# A minibinder for a HicB-family protein

## The target and its site

Our target was a predicted nuclease of the RNase H fold, from the HicB family of Gammaproteobacteria, or possibly one domain of it. The site combined a helix face, rich in threonines and acidic residues, with a neighbouring loop and strand.

The target sequence: MNAQDYGITVRRVIEEGEPCFEARVRELPDVVEYADTFEEAYELAIDTIETTAEALAEQGRAMPGPQPPADDFSGRITLRVPKTLHRALAHLAEDEGVSLNQHIVTVLSYCQNAPYGAGTPES

The starting minibinder, 68 residues long: PPRPRLRIIAIKLEDGDYLLILKIRDGDEESRLVEGPVSEERAKEIIKKYKEFAKKNNMKFQNSSPLQ

Folding the sequences together gives this model.
């Protein structure tokens, strides 16, 4: 069992009027940690996962295993673009006989697969 | 020397009862005690009791559960 594989989330919160960090564990919904720093909150969550696993094992009880996060991507995004870009995309889609959405998807797919500066910077 | 710390973890079991795990850290020494299973209401009473115990004994208290 590796506690780092659990769904630990740490976020900054206001608790009783003071800022702090809250850690939660997706697979153990009864766990919540509060600490003054991100690292402390994360370390408390790690320690709590390990401690819980040991205690449950001593009681002969099963510990929930790590679960991958749910797929959150719906395929829907919302963009705000300049009017001139909107017009150009609409005209190109019309010229090609496809919907505006279809044309945009094509352009984004092409650009995503095109090589550009990542990992090979210009000198 | 830093104050000892008492932590309580409360884990809800399949039947709705809670297992309470107490962890005390005093310097380099660490110990663990398990209580339960107990009902939710009893778990809240136990948490309150250990909070008062920690206050009385000048210990840091940390509740790693949403119960209170």
């Amino acid at each position: 069992m590796n506690a780092q594989d659990y769904g630990i989330t740490v976020r900054r919160v206001i608790e009783e009027g003071e800022p702090c960090f809250e850690a939660r564990v997706r697979e153990l919904p009864d766990v919540v940690e509060y600490a003054d720093t991100f690292e402390e909150a994360y370390e408390l969550a790690i320690d709590t996962i390990e401690t819980t696993a040991e205690a449950l094992a001593e009681q002969g009880r099963a510990m929930p295993g790590p679960q991958p996060p749910a797929d959150d991507f719906s395929g829907r995004i919302t963009l705000r673009v300049p009017k001139t870009l909107h017009r150009a995309l609409a005209h190109l889609a019309e010229d090609e006989g496809v919907s505006l959405n279809q044309h945009i998807v094509t352009v984004l797919s092409y650009c995503q697969n095109a090589p550009y500066g990542a990992g090979t910077p210009e000198s | 020397p830093p104050r000892p710390r008492l932590r309580i973890i409360a884990i809800k079991l399949e039947d709705g009862d809670y297992l309470l795990i107490l962890k005390i850290r005093d310097g380099d020494e660490e110990s663990r005690l398990v209580e339960g299973p107990v009902s939710e209401e009893r778990a809240k009473e136990i948490i309150k009791k250990y909070k008062e115990f920690a206050k009385k004994n000048n210990m840091k208290f940390q509740n790693s559960s949403p119960l209170q």

Every structure and binding outcome here was computed, and none was measured in an experiment.

The binder laid its first three strands against the target's helix, from L44 to Q59, while its fourth strand and tail loop followed target D30 to Y34. I will always label target residues as such; the others belong to the binder. A script made each variant from the best design so far, the incumbent.

## The tail loop and the helix-facing sheet

The first variant combined G36I and P66I, and it was predicted to be the stronger binder. In the tail, proline had rested against target D30. Isoleucine added a backbone-to-backbone hydrogen bond there, plausibly because it has the amide hydrogen that proline lacks, and also reached target V32. Position 36, in the third strand, made no lasting contact, but neither replacement was tested alone. Both entered the incumbent.

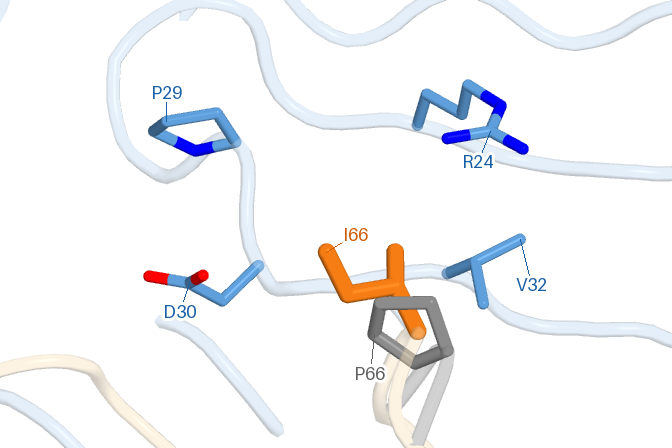
P66I near target D30 and V32, with the old side chain gray, the new one orange and target residues blue. Dashes in these pictures mark polar contacts in a single prediction; only those that persist from model to model count as bonds in the text.

Q62T with S64V gave a large loss of predicted affinity. Q62, in the fourth strand, had hydrogen-bonded to target E33 and Y34, and S64, in the tail, to target V32 and E33. Threonine only grazed target E33, valine settled against target V31, and the binder shifted. Nonpolar contact seemed a poor substitute for those bonds.

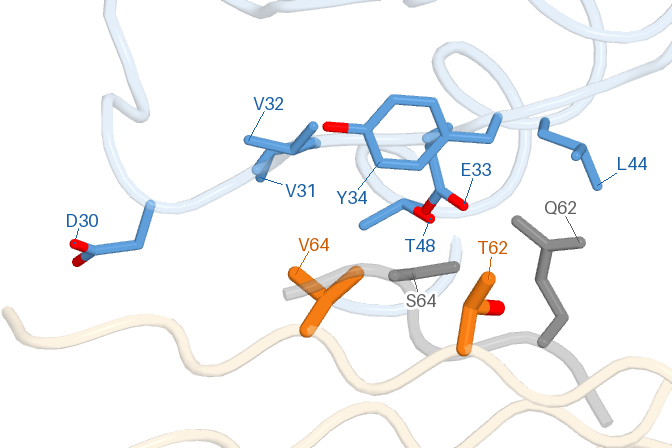
S64V and Q62T beside target V31, V32, E33 and Y34.

The I9S variant was expected to lose affinity. This first-strand isoleucine had lain against target T48 and T51, whereas serine hardly reached the former. Threonines offer methyl groups as well as hydroxyls, and a small polar residue probably left that surface uncovered.

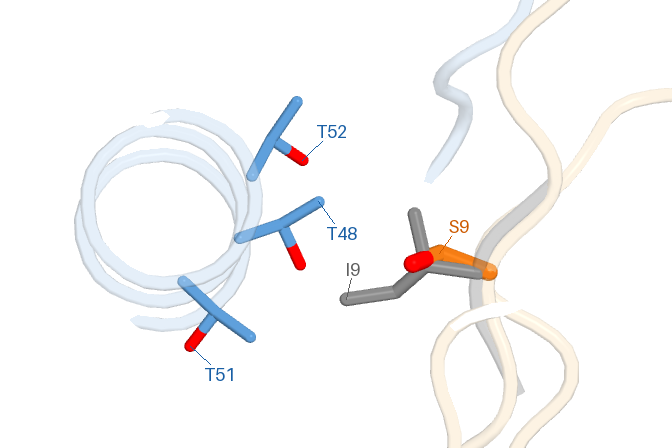
I9S facing target T48, T51 and T52.

As a result of A10Y and V34A, computed affinity decreased sharply. A10, in the first strand, had brushed target D30, and V34, in the third, had leaned on target A55 and Q59. The variant could not be placed reliably, so crowding by tyrosine and lost packing with alanine remained guesses.

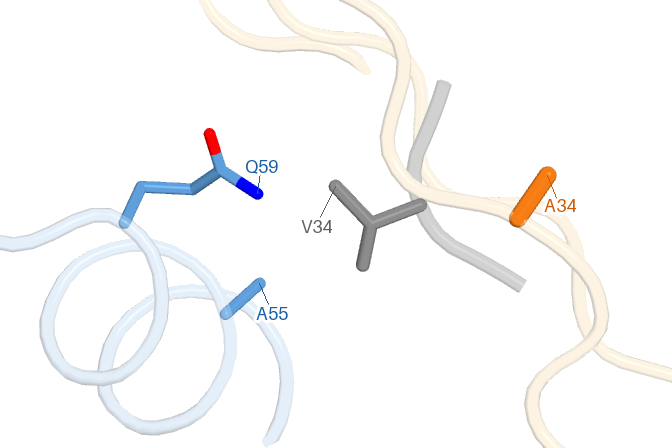
V34A near target A55 and Q59, with the variant laid onto the earlier design's pose.

Swapped into the incumbent, S64W severely impaired modelled binding. The tail lost its backbone pairing with target V32 and its hydrogen bond to target E33. Tryptophan instead lay against target V31 and T48 in a shifted pose, suggesting that the original arrangement had no room for its ring.

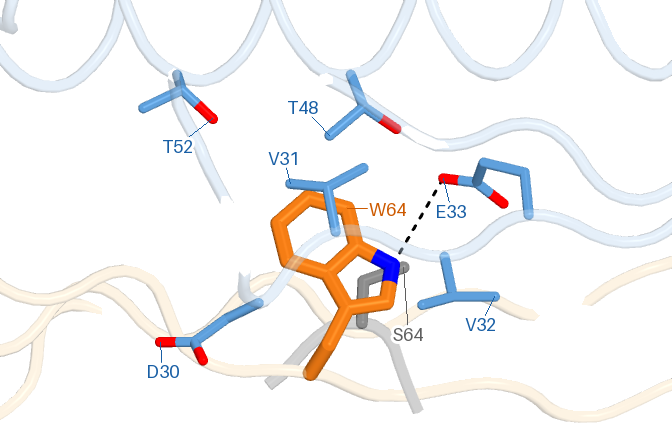
S64W near target V31, V32, E33 and T48, with the old binder laid onto the new pose.

## The middle strands and the target's loop

The Y18W variant came out as the stronger predicted binder. Tyrosine, in the second strand, had only skimmed target D30, while tryptophan rested against it. The larger ring probably closed a gap, although V34 lost contact with target Q59. The replacement was carried forward.

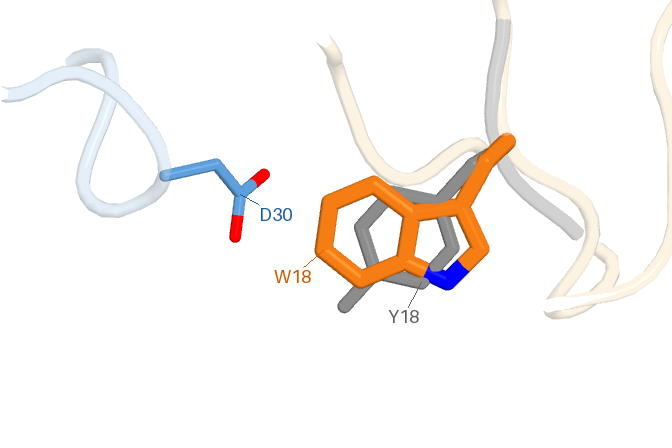
Y18W beside target D30.

E29K brought a large loss in computed affinity. Neither residue at this third-strand position touched the target steadily, so local contacts offered no explanation. Elsewhere, K12 and W18 let go of target D30, and R32 lost its salt bridge to target E58, suggesting an indirect effect of the charge reversal.

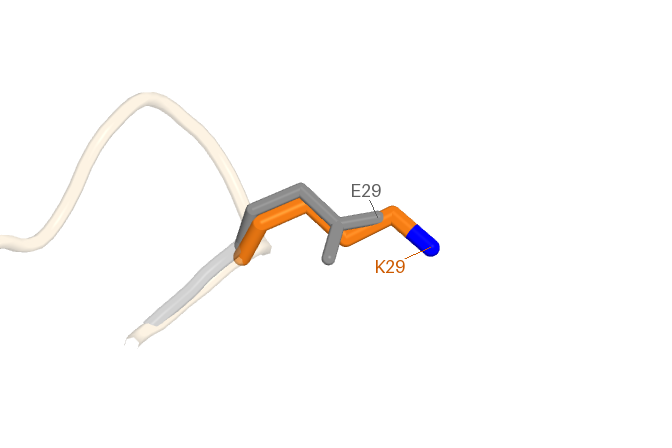
E29K, with the old binder laid onto the new pose and no target residue close enough to draw.

The variant with R32K and I66P was predicted to lose a great deal of affinity. Lysine, in the third strand, preserved the salt bridges to target E54 and E58 and also touched target T51. Proline stayed against target D30 but lost the backbone hydrogen bond. That made proline the likelier cause, though the pair did not isolate it.

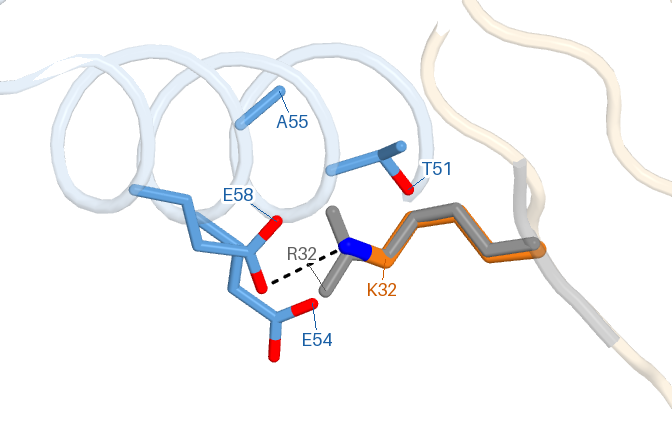
R32K near target T51, E54 and E58.

With A10E and S65V, modelled affinity fell steeply. A10 had made only glancing contact with target D30, as had the tail's S65 with target D30 to V32. No dependable pose emerged. Repulsion between the new glutamate and target D30 was one possibility, but I could not separate the replacements.

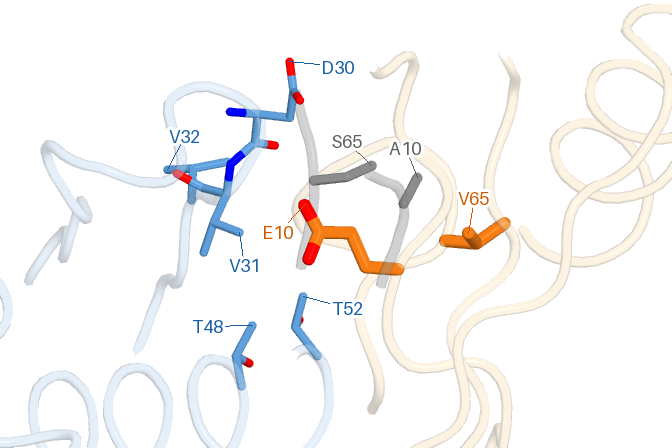
S65V and A10E near target D30, V31 and V32, with the variant laid onto the earlier design's pose.

## Around the end of the target's helix

Introduced into the incumbent, P37A boosted predicted binding. The third-strand proline had grazed target Q59, and alanine made no persistent contact, so new packing there did not explain it. Removing proline may have relaxed the strand, and binder E30 no longer sat close to the like-charged target D47. This variant became the incumbent.

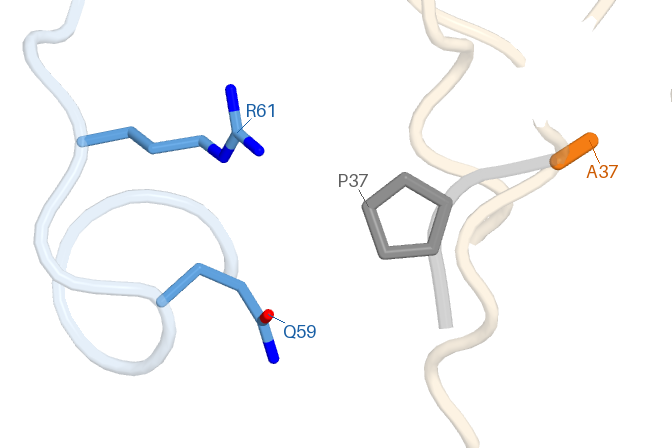
P37A near target Q59 and R61.

The I36T variant, built on that design, was computed to be neither clearly stronger nor weaker. Isoleucine had scarcely touched target Q59, and threonine had no regular partner, so there was apparently little to lose. The incumbent kept I36.

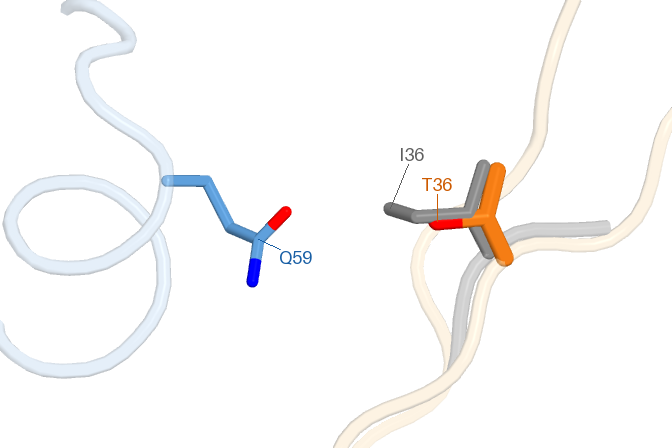
I36T near target Q59.

D15T led to a large predicted affinity loss. This loop aspartate had formed a salt bridge with target R61, just beyond the helix, which neutral threonine could not replace. The binder shifted, and K12 and W18 came away from target D30, so the charge pair may have helped to position the whole sheet.

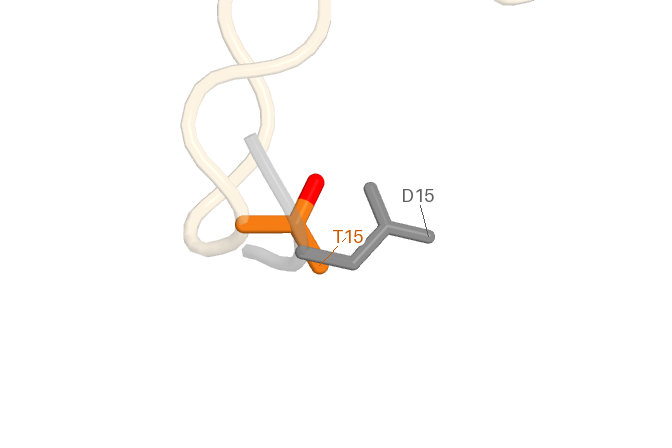
D15T, with the old binder laid onto the new pose and no target residue near enough to show.

The variant combining I9S and L19F was expected to lose much of its affinity. In the second strand, phenylalanine retained leucine's contacts with target L56 and Q59 and added target A55. Serine again gave up close packing, while I11 lost target T52 and I21 lost target T51. The drop exceeded that of I9S alone, perhaps because the ring lifted its neighbours, although the incumbent had also changed.

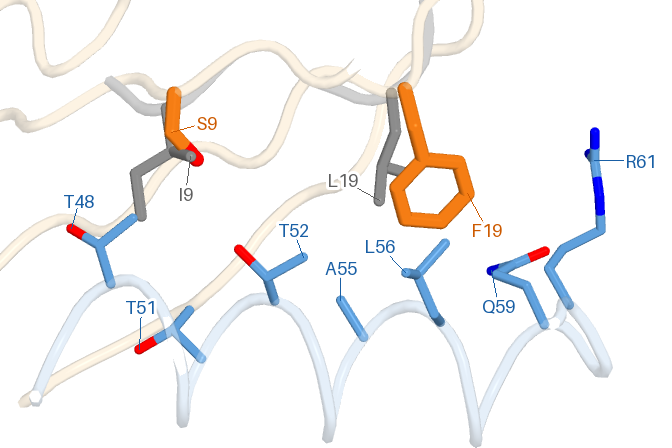
L19F and I9S along target T48, T51, A55, L56 and Q59.

After D17G, computed affinity roughly held. Neither residue at this second-strand position engaged the target steadily, which probably explained why this aspartate mattered less than D15. The replacement was not kept.

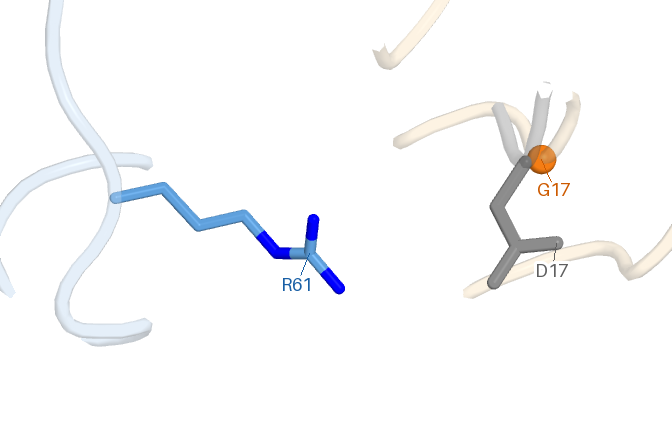
D17G near target R61.

## The acidic patch and the helix face

Placed together in the incumbent, I9R and Q62H greatly impaired predicted binding. The new arginine formed salt bridges with target E33 and D47 and a hydrogen bond to target T48, but R7 lost its own bonds to target D47 and T48, as though the arginines competed. Histidine also gave up glutamine's contacts with target Y34 and L44, so either replacement could have contributed.

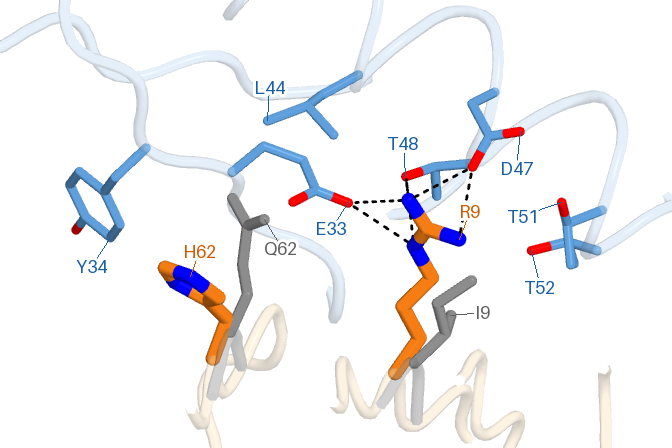
I9R and Q62H among target E33, Y34, L44, D47 and T48.

The K23H and S64Q variant was modelled as much the weaker binder. K23, in the second strand, had made a salt bridge to target D47 and a hydrogen bond to target T51; the shorter, mostly neutral histidine kept neither. Glutamine still bonded to target E33 but lost the backbone pairing with target V32. Both losses plausibly mattered.

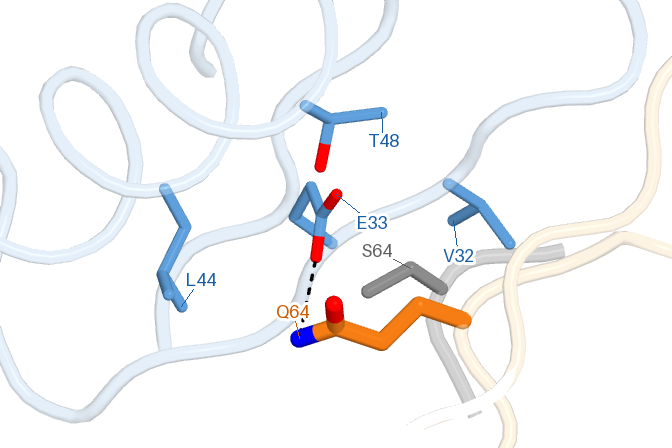
S64Q beside target V32 and E33.

R7E with S65Q produced a large loss in expected affinity. R7, in the first strand, had lain against target L44 and bonded to target D47 and T48, while S65 had only brushed the target's loop. No trustworthy pose was found, leaving repulsion between glutamate and target D47 a reasonable but untested explanation.

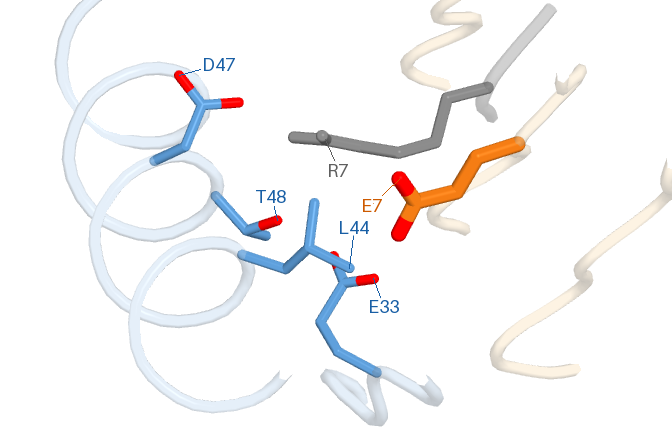
R7E near target E33, L44, D47 and T48.

The R7Y variant was predicted to lose affinity. Tyrosine just reached target L44, without the salt bridge to target D47 or the hydrogen bond to target T48. Binder R25 picked up target D47, but apparently did not make up the difference.

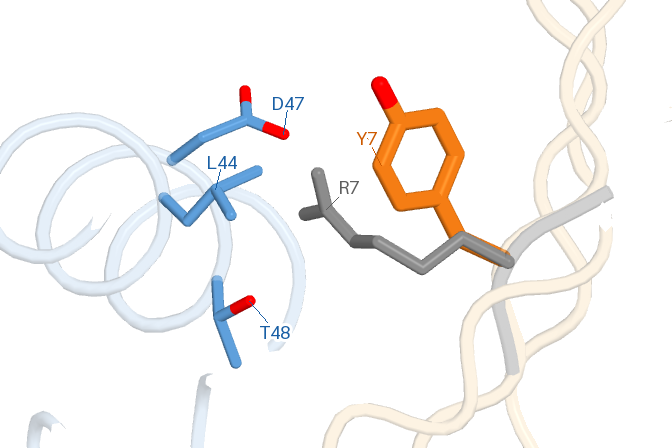
R7Y facing target L44, D47 and T48.

As a result of V34T, modelled affinity stayed about level. By now, valine only skimmed target A55 and Q59, and the similarly shaped threonine did likewise, so added polarity seemed to matter little. The incumbent stayed.

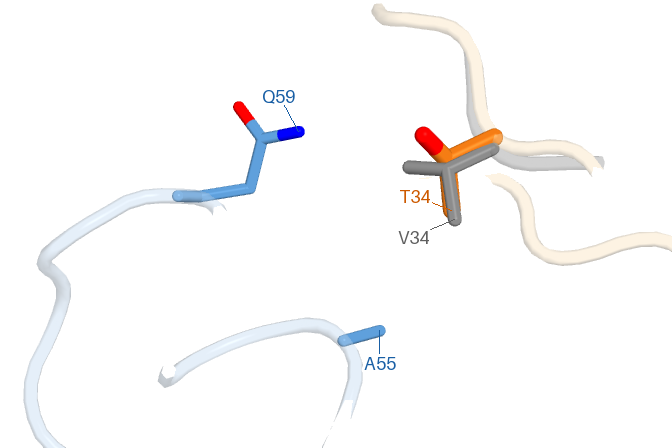
V34T near target A55 and Q59.

## The whole interface

The best design carried Y18W, G36I, P37A and P66I. It was predicted to bind far better than the start, with a confidently modelled interface.

Its sequence: PPRPRLRIIAIKLEDGDWLLILKIRDGDEESRLVEIAVSEERAKEIIKKYKEFAKKNNMKFQNSSILQ

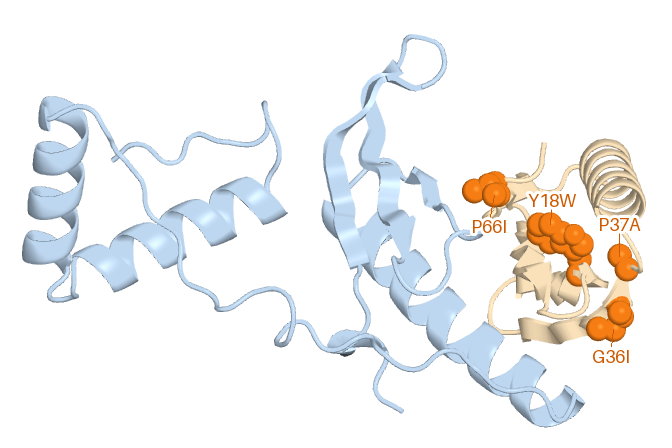
The final complex, with the target pale blue, the binder pale orange and side chains that differ from the start as orange spheres.

So what did this target want? Along its helix, the predictions favored aliphatic side chains at binder positions 9, 11, 19 and 21, with the clearest evidence for I9. Around them they favored complementary charges: R7 and K23 toward target D47, R32 toward target E54 and E58, and D15 toward target R61. Of those charges, only R7 and D15 were tested alone.

Along the target's loop and strand, they favored a broad aromatic ring at 18 and a small hydrogen-bonding serine at 64. Paired replacements also pointed to glutamine at 62 and a nonpolar residue with a free backbone amide at 66. Alanine was preferred to proline at 37, while positions 17, 34 and 36 each tolerated a replacement.

The predictions argued against bulk at 64, shrinking I9, removing the charge at 7 or 15, and reversing it at 29. Less directly, they discouraged proline at 66, larger residues at 10, and a second arginine competing for R7's partners.